Nanobody edits against a DUF1828 domain-containing protein

The target is a DUF1828 domain-containing protein from unclassified Spirulinaceae.

Target sequence: MKRAELEALGRSLRRINPSLLRKPADVSTRIWYQGGEPYFDVFVDLKAGEIDWFQVTLRGRFLCWRRDGTGWQTGTTNELQTEVQVLYPASKTVTLDDTLDGQFVHCVQSLLATRADDPLLGRLAAFCTQAYLQVS

Starting nanobody, numbered sequentially along the chain: EVQLVESGGGLVQAGGSLRLSCVASGITVRDNLLAWYRQPPGNERDWVATIFGDSLNYADSVKGRFTVSRDNAKNTLYLQMNSLEPEDTATYYCWDAYSDIWGQGTLVTVSS

Predicted structure:
């Protein structure tokens, strides 16, 4: 993906009003950044200010991290299927990759790094470095 | 333990230049996402510039005047500030995104 496209994707992310979210009961905060194209979303769950979970979906691809020991996952979403895409942005089914897709991790990290003006997005970009340890 | 120590702030006349330094320990400046922020008196903290690998990003208000760089051998991040304006007056902070650690800040005052 070209640098200009990564910058445009990053610039398109905007934080959405938290009243529009459904979150797990044990999470103190869920933050949603909606991207400027369909099926592009970033979700972050914070617990006591620390990242507990986050998820990025982009163009049918999926990246997620969980504190619960699951760690890093990549895969493919079903949201490009017409009927599913109208229901709920955070309610997605995924098919997990057998091994972590390092190219997609790099893509996500690069686009998030263009948004370090938002400290949370910058933290997520830096946090993605840990996924490279899992792929190597 | 991650520590970031800023230095190089001071009083400078409008149009002048300063170079700020941020010496890091507990992380490497080569591999980490690092940023400069500033807090003008009585205002919220604003992003200034970010360096991550070969990627450099700047706030519109400083583009063309400020340059972020690093010296990996000294584990130091720099902010070269040229053509300073009174609106650049602020406490400048270095930030490491991974650890979410901030330095204590260095004050820059630009007089007219």
């Amino acid at each position: 993906m070209k640098r200009a496209e990564l910058e445009a994707l990053g610039r398109s992310l905007r934080r959405i009003n938290p009243s529009l979210l459904r979150k797990p009961a044990d999470v103190s905060t869920r933050i949603w950044y909606q991207g400027g194209e369909p099926y592009f979303d970033v979700f972050v769950d914070l617990k006591a200010g620390e990242i507990d979970w986050f998820q990025v979906t982009l163009r049918g691809r999926f990246l997620c991290w969980r504190r619960d020991g699951t760690g890093w996952q990549t895969g493919t979403t079903n949201e490009l299927q017409t009927e599913v895409q109208v229901l709920y942005p955070a309610s997605k089914t995924v098919t997990l990759d057998d091994t972590l897709d390092g190219q997609f991790v790099h893509c996500v990290q690069s686009l998030l790094a263009t948004r370090a003006d938002d400290p949370l997005l910058g933290r997520l970009a830096a946090f993605c470095t840990q996924a490279y340890l899992q792929v190597s | 333990e991650v520590q970031l120590v800023e230095s190089g702030g001071g009083l400078v006349q409008a149009g002048g230049s300063l170079r700020l330094s941020c010496v890091a320990s507990g992380i490497t400046v080569r591999d980490n996402l690092l940023a400069w922020y500033r807090q003008p008196p009585g205002n919220e903290r604003d992003w200034v510039a970010t360096i991550f690998g070969d990627s450099l990003n700047y706030a519109d208000s400083v583009k063309g005047r400020f340059t972020v760089s690093r010296d990996n051998a000294k584990n130091t991040l720099y902010l070269q500030m040229n053509s300073l304006e009174p609106e650049d007056t602020a406490t400048y902070y270095c930030w490491d995104a991974y650890s979410d650690i901030w330095g204590q800040g260095t004050l820059v005052t630009v007089s007219s």

All structures here are computed, and every gain or loss of binding is a prediction, not a measurement.

1. Problem: With the starting nanobody as the parent, what does G53L in CDR2 do? Solution: It is predicted to destabilize the complex severely. The binder's G53 has no lasting contact with the target, and the variant cannot be placed with confidence, so contacts do not explain the loss. A bulky leucine may fit poorly in the loop as it stands. The parent stays.

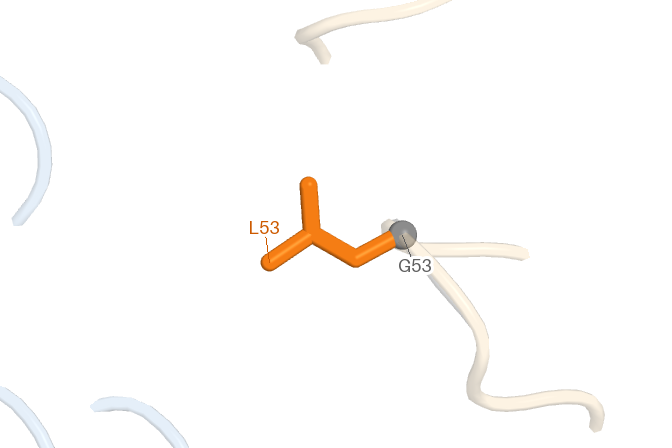
G53L laid onto the parent's pose, with no target residue near enough to draw; close-ups show old side chains in gray, new ones in orange and target residues in blue. Each close-up shows one of several predicted models, with close polar atoms joined by dashes; the text follows the consensus of the predictions, so the two can differ.

2. Problem: How does Y98R in CDR3 compare with the parent? Solution: It comes out behind in the prediction. The binder's Y98 lies against A126, F127 and Q130 on a target helix and hydrogen bonds to Q130. The arginine variant has no reliable pose, perhaps because a flexible, charged chain covers this largely nonpolar patch less well than a ring. Y98 is kept.

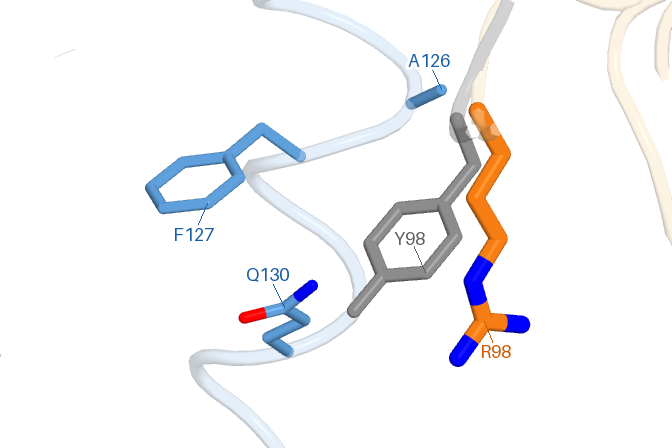
Y98R with target residues A126, F127 and Q130.

3. Problem: What follows from pairing L33A in CDR1 with N57S in CDR2? Solution: The modelled interaction gets much weaker. In the parent, L33 rests on the target's A113, while N57 only grazes target residues R3, E7, A113 and T114. Both edits shorten a side chain and could leave gaps, but the variant's position is uncertain and their effects cannot be separated. Neither is kept.

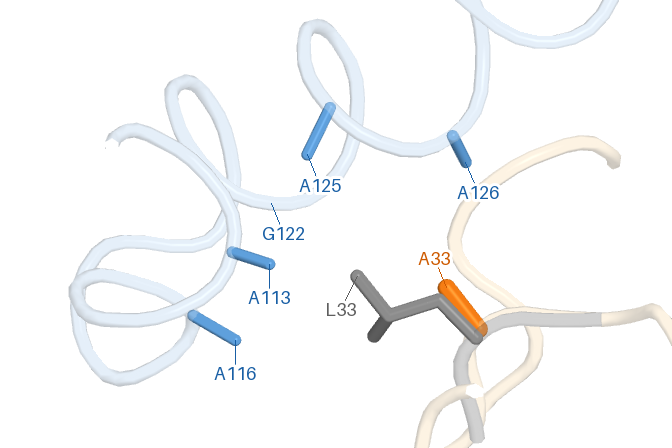
L33A laid onto the parent's pose, near target residues A113, A116, G122, A125 and A126.

4. Problem: How does the binder fare with L33H in CDR1 and Y98F in CDR3? Solution: The pair is computed to be highly unfavorable, and no dependable pose emerges. Histidine puts a polar ring where L33 meets the target's A113. Phenylalanine keeps the ring of Y98 but lacks its hydrogen-bonding hydroxyl. Either edit could be responsible, and both are dropped.

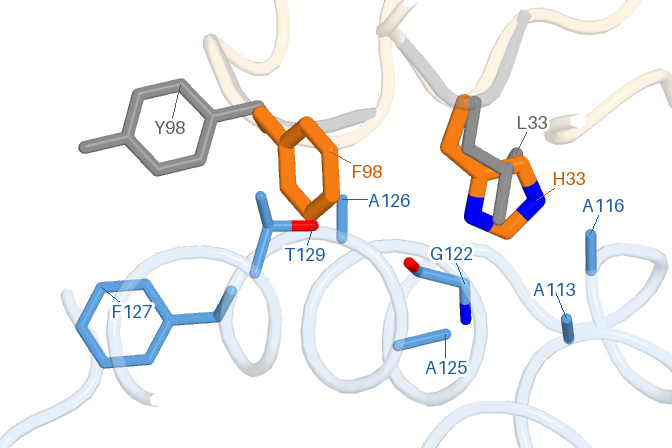
L33H and Y98F laid onto the parent's pose, with target residues including A113, A126 and F127.

5. Problem: What is the effect of T28I in CDR1? Solution: It is predicted to be strongly deleterious. The binder's T28 makes no persistent contact with the target, and the variant has no trustworthy placement. Isoleucine trades a hydroxyl for more hydrocarbon, but the contacts offer no explanation for the result. T28 remains.

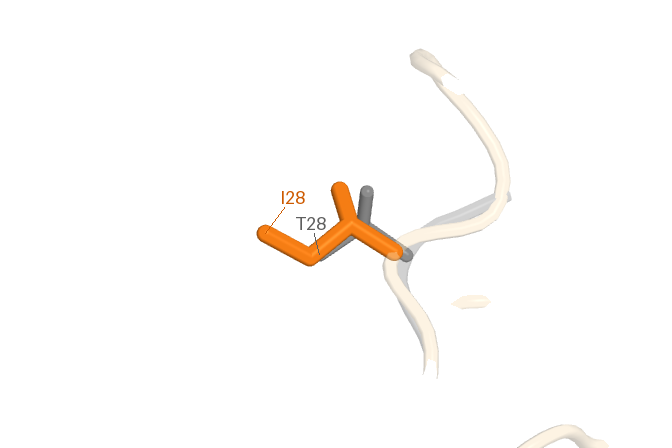
T28I laid onto the parent's pose, with no target residue close enough to draw.

6. Problem: Where does F52W in CDR2 land relative to the parent? Solution: It falls far behind in the prediction. The binder's F52 sits against Q109 and A113 on a target helix. Tryptophan is also aromatic, but its double ring may be too large for the space. With the variant's pose unresolved, crowding is only an inference. The edit is discarded.

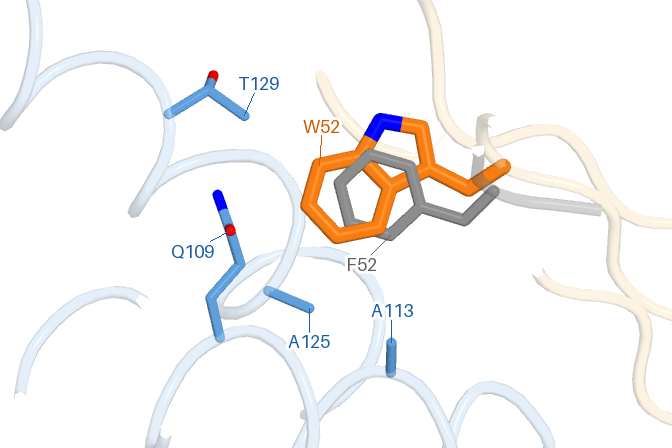
F52W with target residues Q109, A113, A125 and T129.

7. Problem: What happens with W95F at the base of CDR3? Solution: The edit is predicted to destabilize the complex greatly, leaving no convincing pose. The binder's W95 covers the target's P119, G122 and R123. Having no side chain, G122 leaves room for a broad ring to approach the helix, and phenylalanine probably fills that room less completely. W95 is retained.

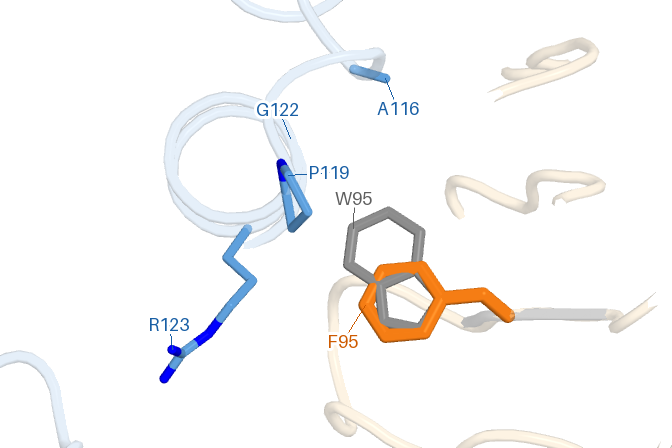
W95F laid onto the parent's pose, with target residues A116, P119, G122 and R123.

8. Problem: How does S55R in CDR2 affect the complex? Solution: The modelled interaction weakens sharply. The binder's S55 hydrogen bonds to the target's R3, whereas the variant finds no well-defined position. Arginine is much longer than serine and brings a positive charge toward another, so both size and repulsion may count against it. The parent is unchanged.

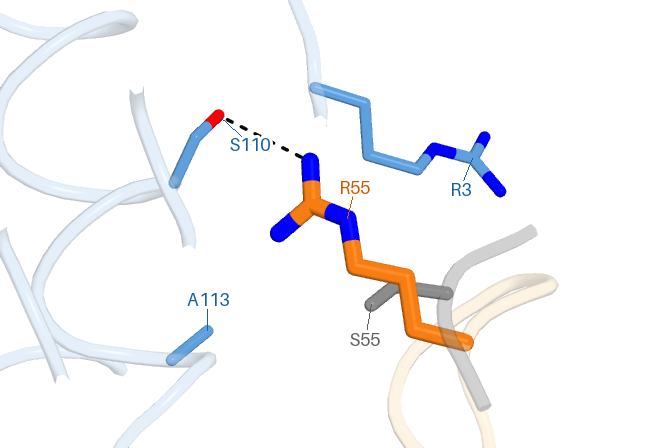
S55R with target residues R3, S110 and A113.

9. Problem: What do S55E in CDR2 and A97D in CDR3 do together? Solution: They are computed to be very unfavorable. In the parent, S55 bonds to the target's R3, and A97 brushes its G122, R123 and A126. Each new acid could in principle pair with a target arginine, yet no credible pose results. Opposite charges need suitable geometry as well as proximity. This variant cannot show which edit is at fault, and neither carries forward.

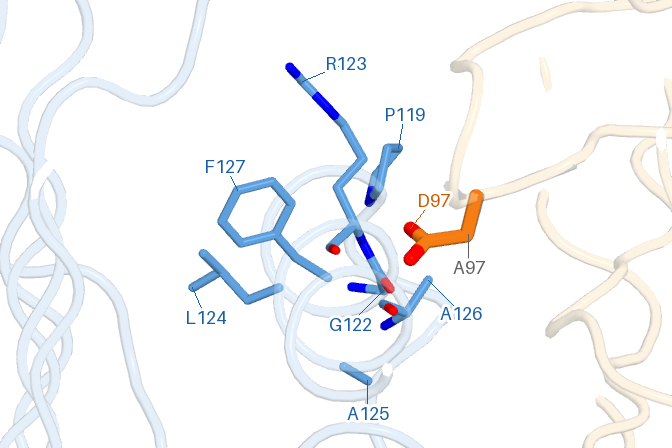
A97D laid onto the parent's pose, near target residues including G122, R123 and A126.

10. Problem: What comes of combining L33D in CDR1 with D100G in CDR3? Solution: The combination is predicted to be severely deleterious. L33D places a charge where leucine touches the target's nonpolar A113. D100G removes a side chain that lies against the target's R123 and forms a salt bridge with it. Both are plausible costs, but the variant cannot be positioned reliably and neither edit is isolated. The parent stands.

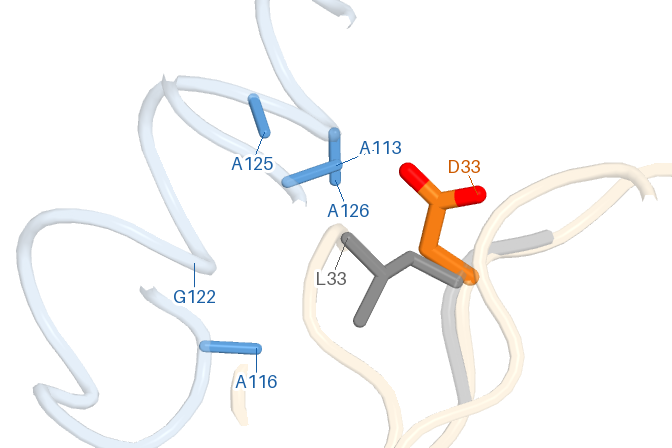
L33D laid onto the parent's pose, with target residues A113, A116, G122, A125 and A126.

11. Problem: How does S55W in CDR2 turn out? Solution: It comes out behind the parent in the prediction, with an uncertain pose. Tryptophan replaces the small hydroxyl that bonds to the target's R3 with a bulky ring. Taken with the arginine and glutamate variants, this suggests that the binder's position 55 suits a short polar side chain. S55 stays.

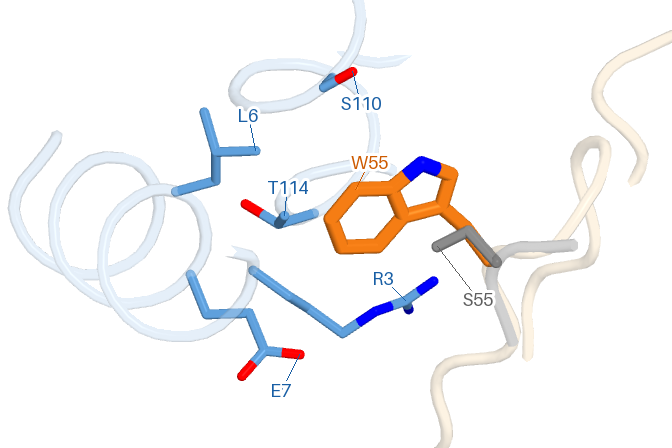
S55W with target residues R3, L6, E7, S110 and T114.

12. Problem: What does N57K in CDR2 do to the predicted binding? Solution: The modelled interaction becomes far weaker. The binder's N57 is only lightly in touch with the target's R3, E7, A113 and T114. Lysine might reach E7, but it would also carry its charge close to R3, and the variant has no secure pose. A long cation seems ill suited here, and the edit is set aside.

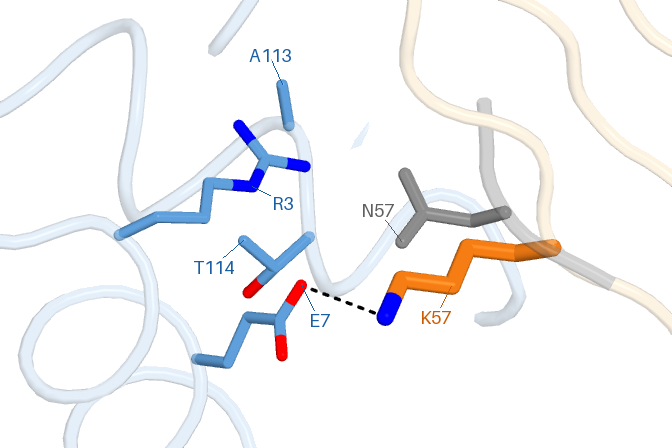
N57K with target residues R3, E7, A113 and T114.

13. Problem: How does A97D in CDR3 fare on its own? Solution: It is predicted to destabilize the complex heavily, so it needs no help from S55E to produce a large loss. The binder's A97 skims the target helix at G122, R123 and A126, while the aspartate variant lacks a reliable placement. A carboxylate so near the helix may lose its water without gaining a good partner. A97 is kept.

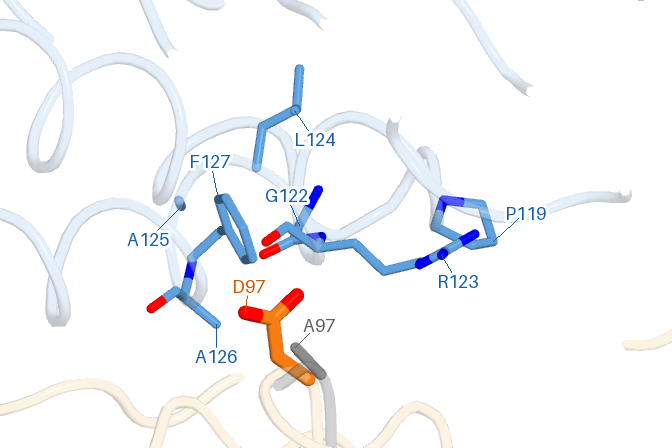
A97D laid onto the parent's pose, beside target residues P119 and G122 through F127.

14. Problem: What is the outcome of Y98P in CDR3? Solution: It is computed to be strongly unfavorable, and the binder's position becomes unclear. Proline gives up the aromatic ring that meets the target's A126, F127 and Q130. It also restricts the backbone and removes an amide hydrogen, which could distort the loop. The parent keeps Y98.

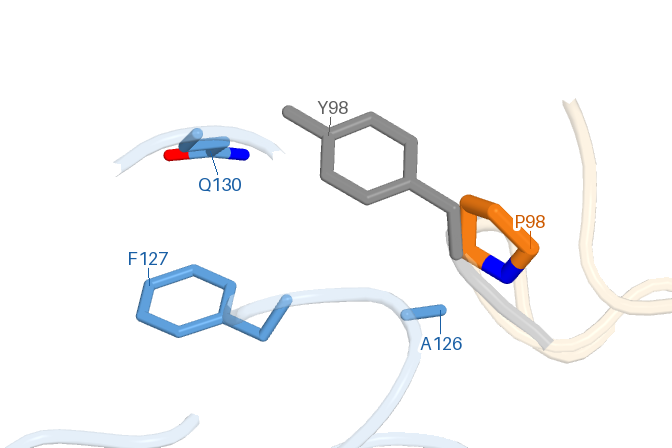
Y98P with target residues A126, F127 and Q130.

15. Problem: What does N57H in CDR2 do to the complex? Solution: It is predicted to stabilize the complex greatly. Where the binder's asparagine only grazes R3, E7, A113 and T114 of the target, histidine settles against T114. Its compact, polar and usually uncharged ring probably offers more surface than asparagine without the length or charge of lysine. As the only edit, N57H earns the credit, and this variant becomes the parent.

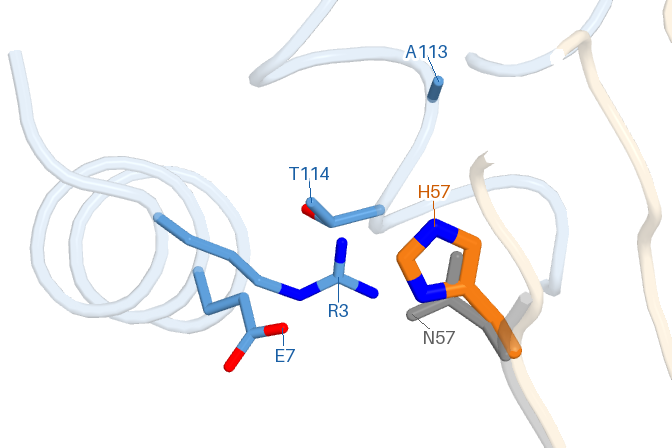
N57H with target residues R3, E7, A113 and T114.

16. Problem: How do F52I and H57R, both in CDR2, compare with the new parent? Solution: They come out far behind in the prediction, without a dependable pose. Isoleucine replaces the ring lying on the target's Q109 and A113, and arginine replaces the ring on its T114. The earlier lysine result casts suspicion on a long cation at position 57, but F52I may also contribute. The N57H parent stays.

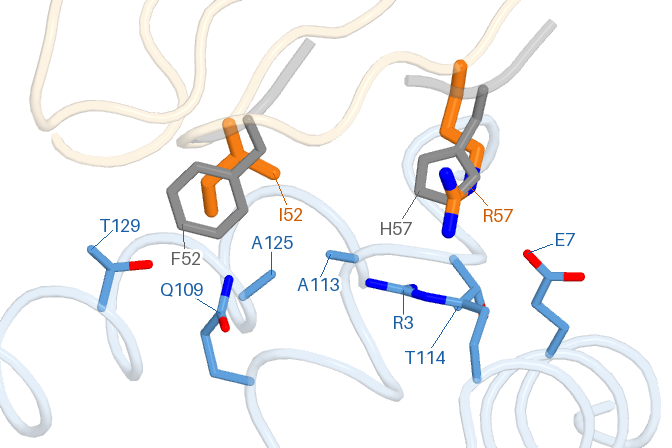
H57R and F52I with target residues including R3, E7, Q109, A113 and T114.

17. Problem: What results from L56T in CDR2 together with D100S in CDR3? Solution: The pair is predicted to be highly deleterious. In this parent, L56 makes only glancing contact with the target's R3, while D100 lies against its R123 in a salt bridge. Serine gives up that charge pairing, and the branched threonine could alter the shape of CDR2. The pose is unresolved and the blame cannot be divided. Both edits are dropped.

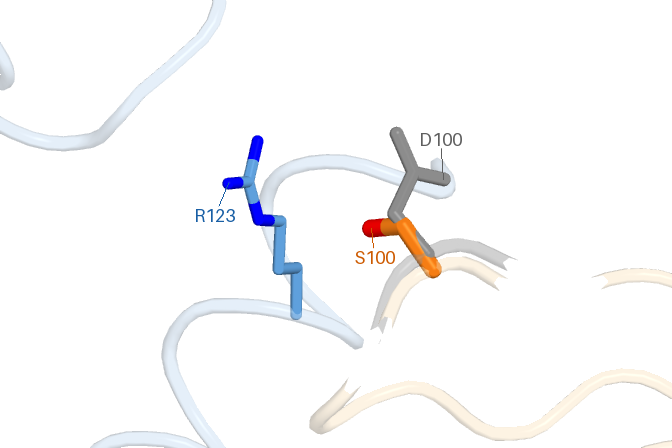
D100S with target residue R123.

18. Problem: What happens when F52V and G53L are made together in CDR2? Solution: The modelled interaction gets much stronger. V52 meets the target's T129, whereas F52 lay on Q109 and A113. L53 reaches the target's T129, Y132 and L133, where glycine had no lasting contact. Elsewhere, the binder's D31 gains a backbone hydrogen bond to Q130 and touches L133, and its L33 moves from A113 to A125. The hydrogen bond from Y98 to Q130 and the salt bridge from D100 to R123 are lost, apparently at an affordable cost. G53L alone was computed to be very unfavorable, so its value seems to depend on context. The smaller valine may let the loop bring leucine onto the helix, although H57 is now present too and F52V is never tried alone. Both edits are kept.

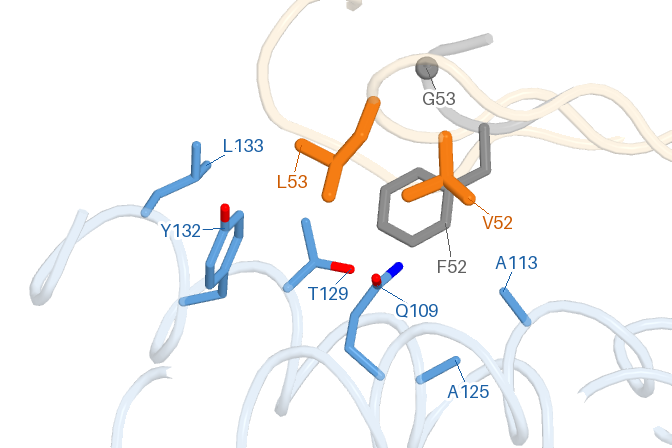
F52V and G53L with target residues Q109, A113, A125, T129, Y132 and L133.

The best design overall carries F52V, G53L and N57H. It comes out far ahead of the start in the prediction, and its interface is modelled with confidence.

Final sequence: EVQLVESGGGLVQAGGSLRLSCVASGITVRDNLLAWYRQPPGNERDWVATIVLDSLHYADSVKGRFTVSRDNAKNTLYLQMNSLEPEDTATYYCWDAYSDIWGQGTLVTVSS

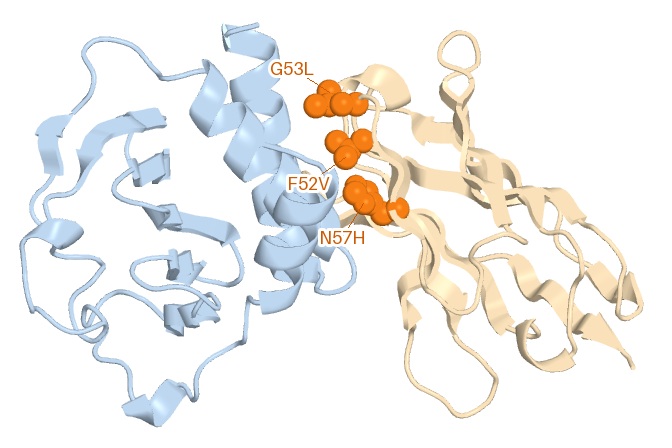
The whole final complex, with the target in pale blue, the binder in pale orange and the side chains that differ from the start as orange spheres.

Against this target, the predictions favor broad, mostly nonpolar coverage of the helical surface from P119 to L133. On the binder, that means a large tryptophan at 95 over the target's P119, G122 and R123, tyrosine at 98 over A126, F127 and Q130, and leucine at 33 over A125 and A126. Valine at 52 and leucine at 53, taken as a pair, extend the coverage to T129, Y132 and L133.

Beside this surface, the predictions favor a compact histidine ring at binder position 57, against the target's A113 and T114. The binder's Y37, W47 and T50 meet the target loop at A116 and D117, although no variant tests them. Many of the final hydrogen bonds use the binder's backbone: D31 to the target's Q130, L56 to R3, and A97 and Y98 to R123. The binder's D100 still touches R123, but their salt bridge appears dispensable.

The predictions argue against long or bulky side chains at binder position 55, long cations at 57, an acid at 97, arginine or proline at 98, a larger ring at 52 and a smaller one at 95. They also disfavor isoleucine at 28 and leucine at 53 added alone to the starting design. Replacements at 33, 56 and 100 lose only in pairs, so the case for keeping those residues is less direct.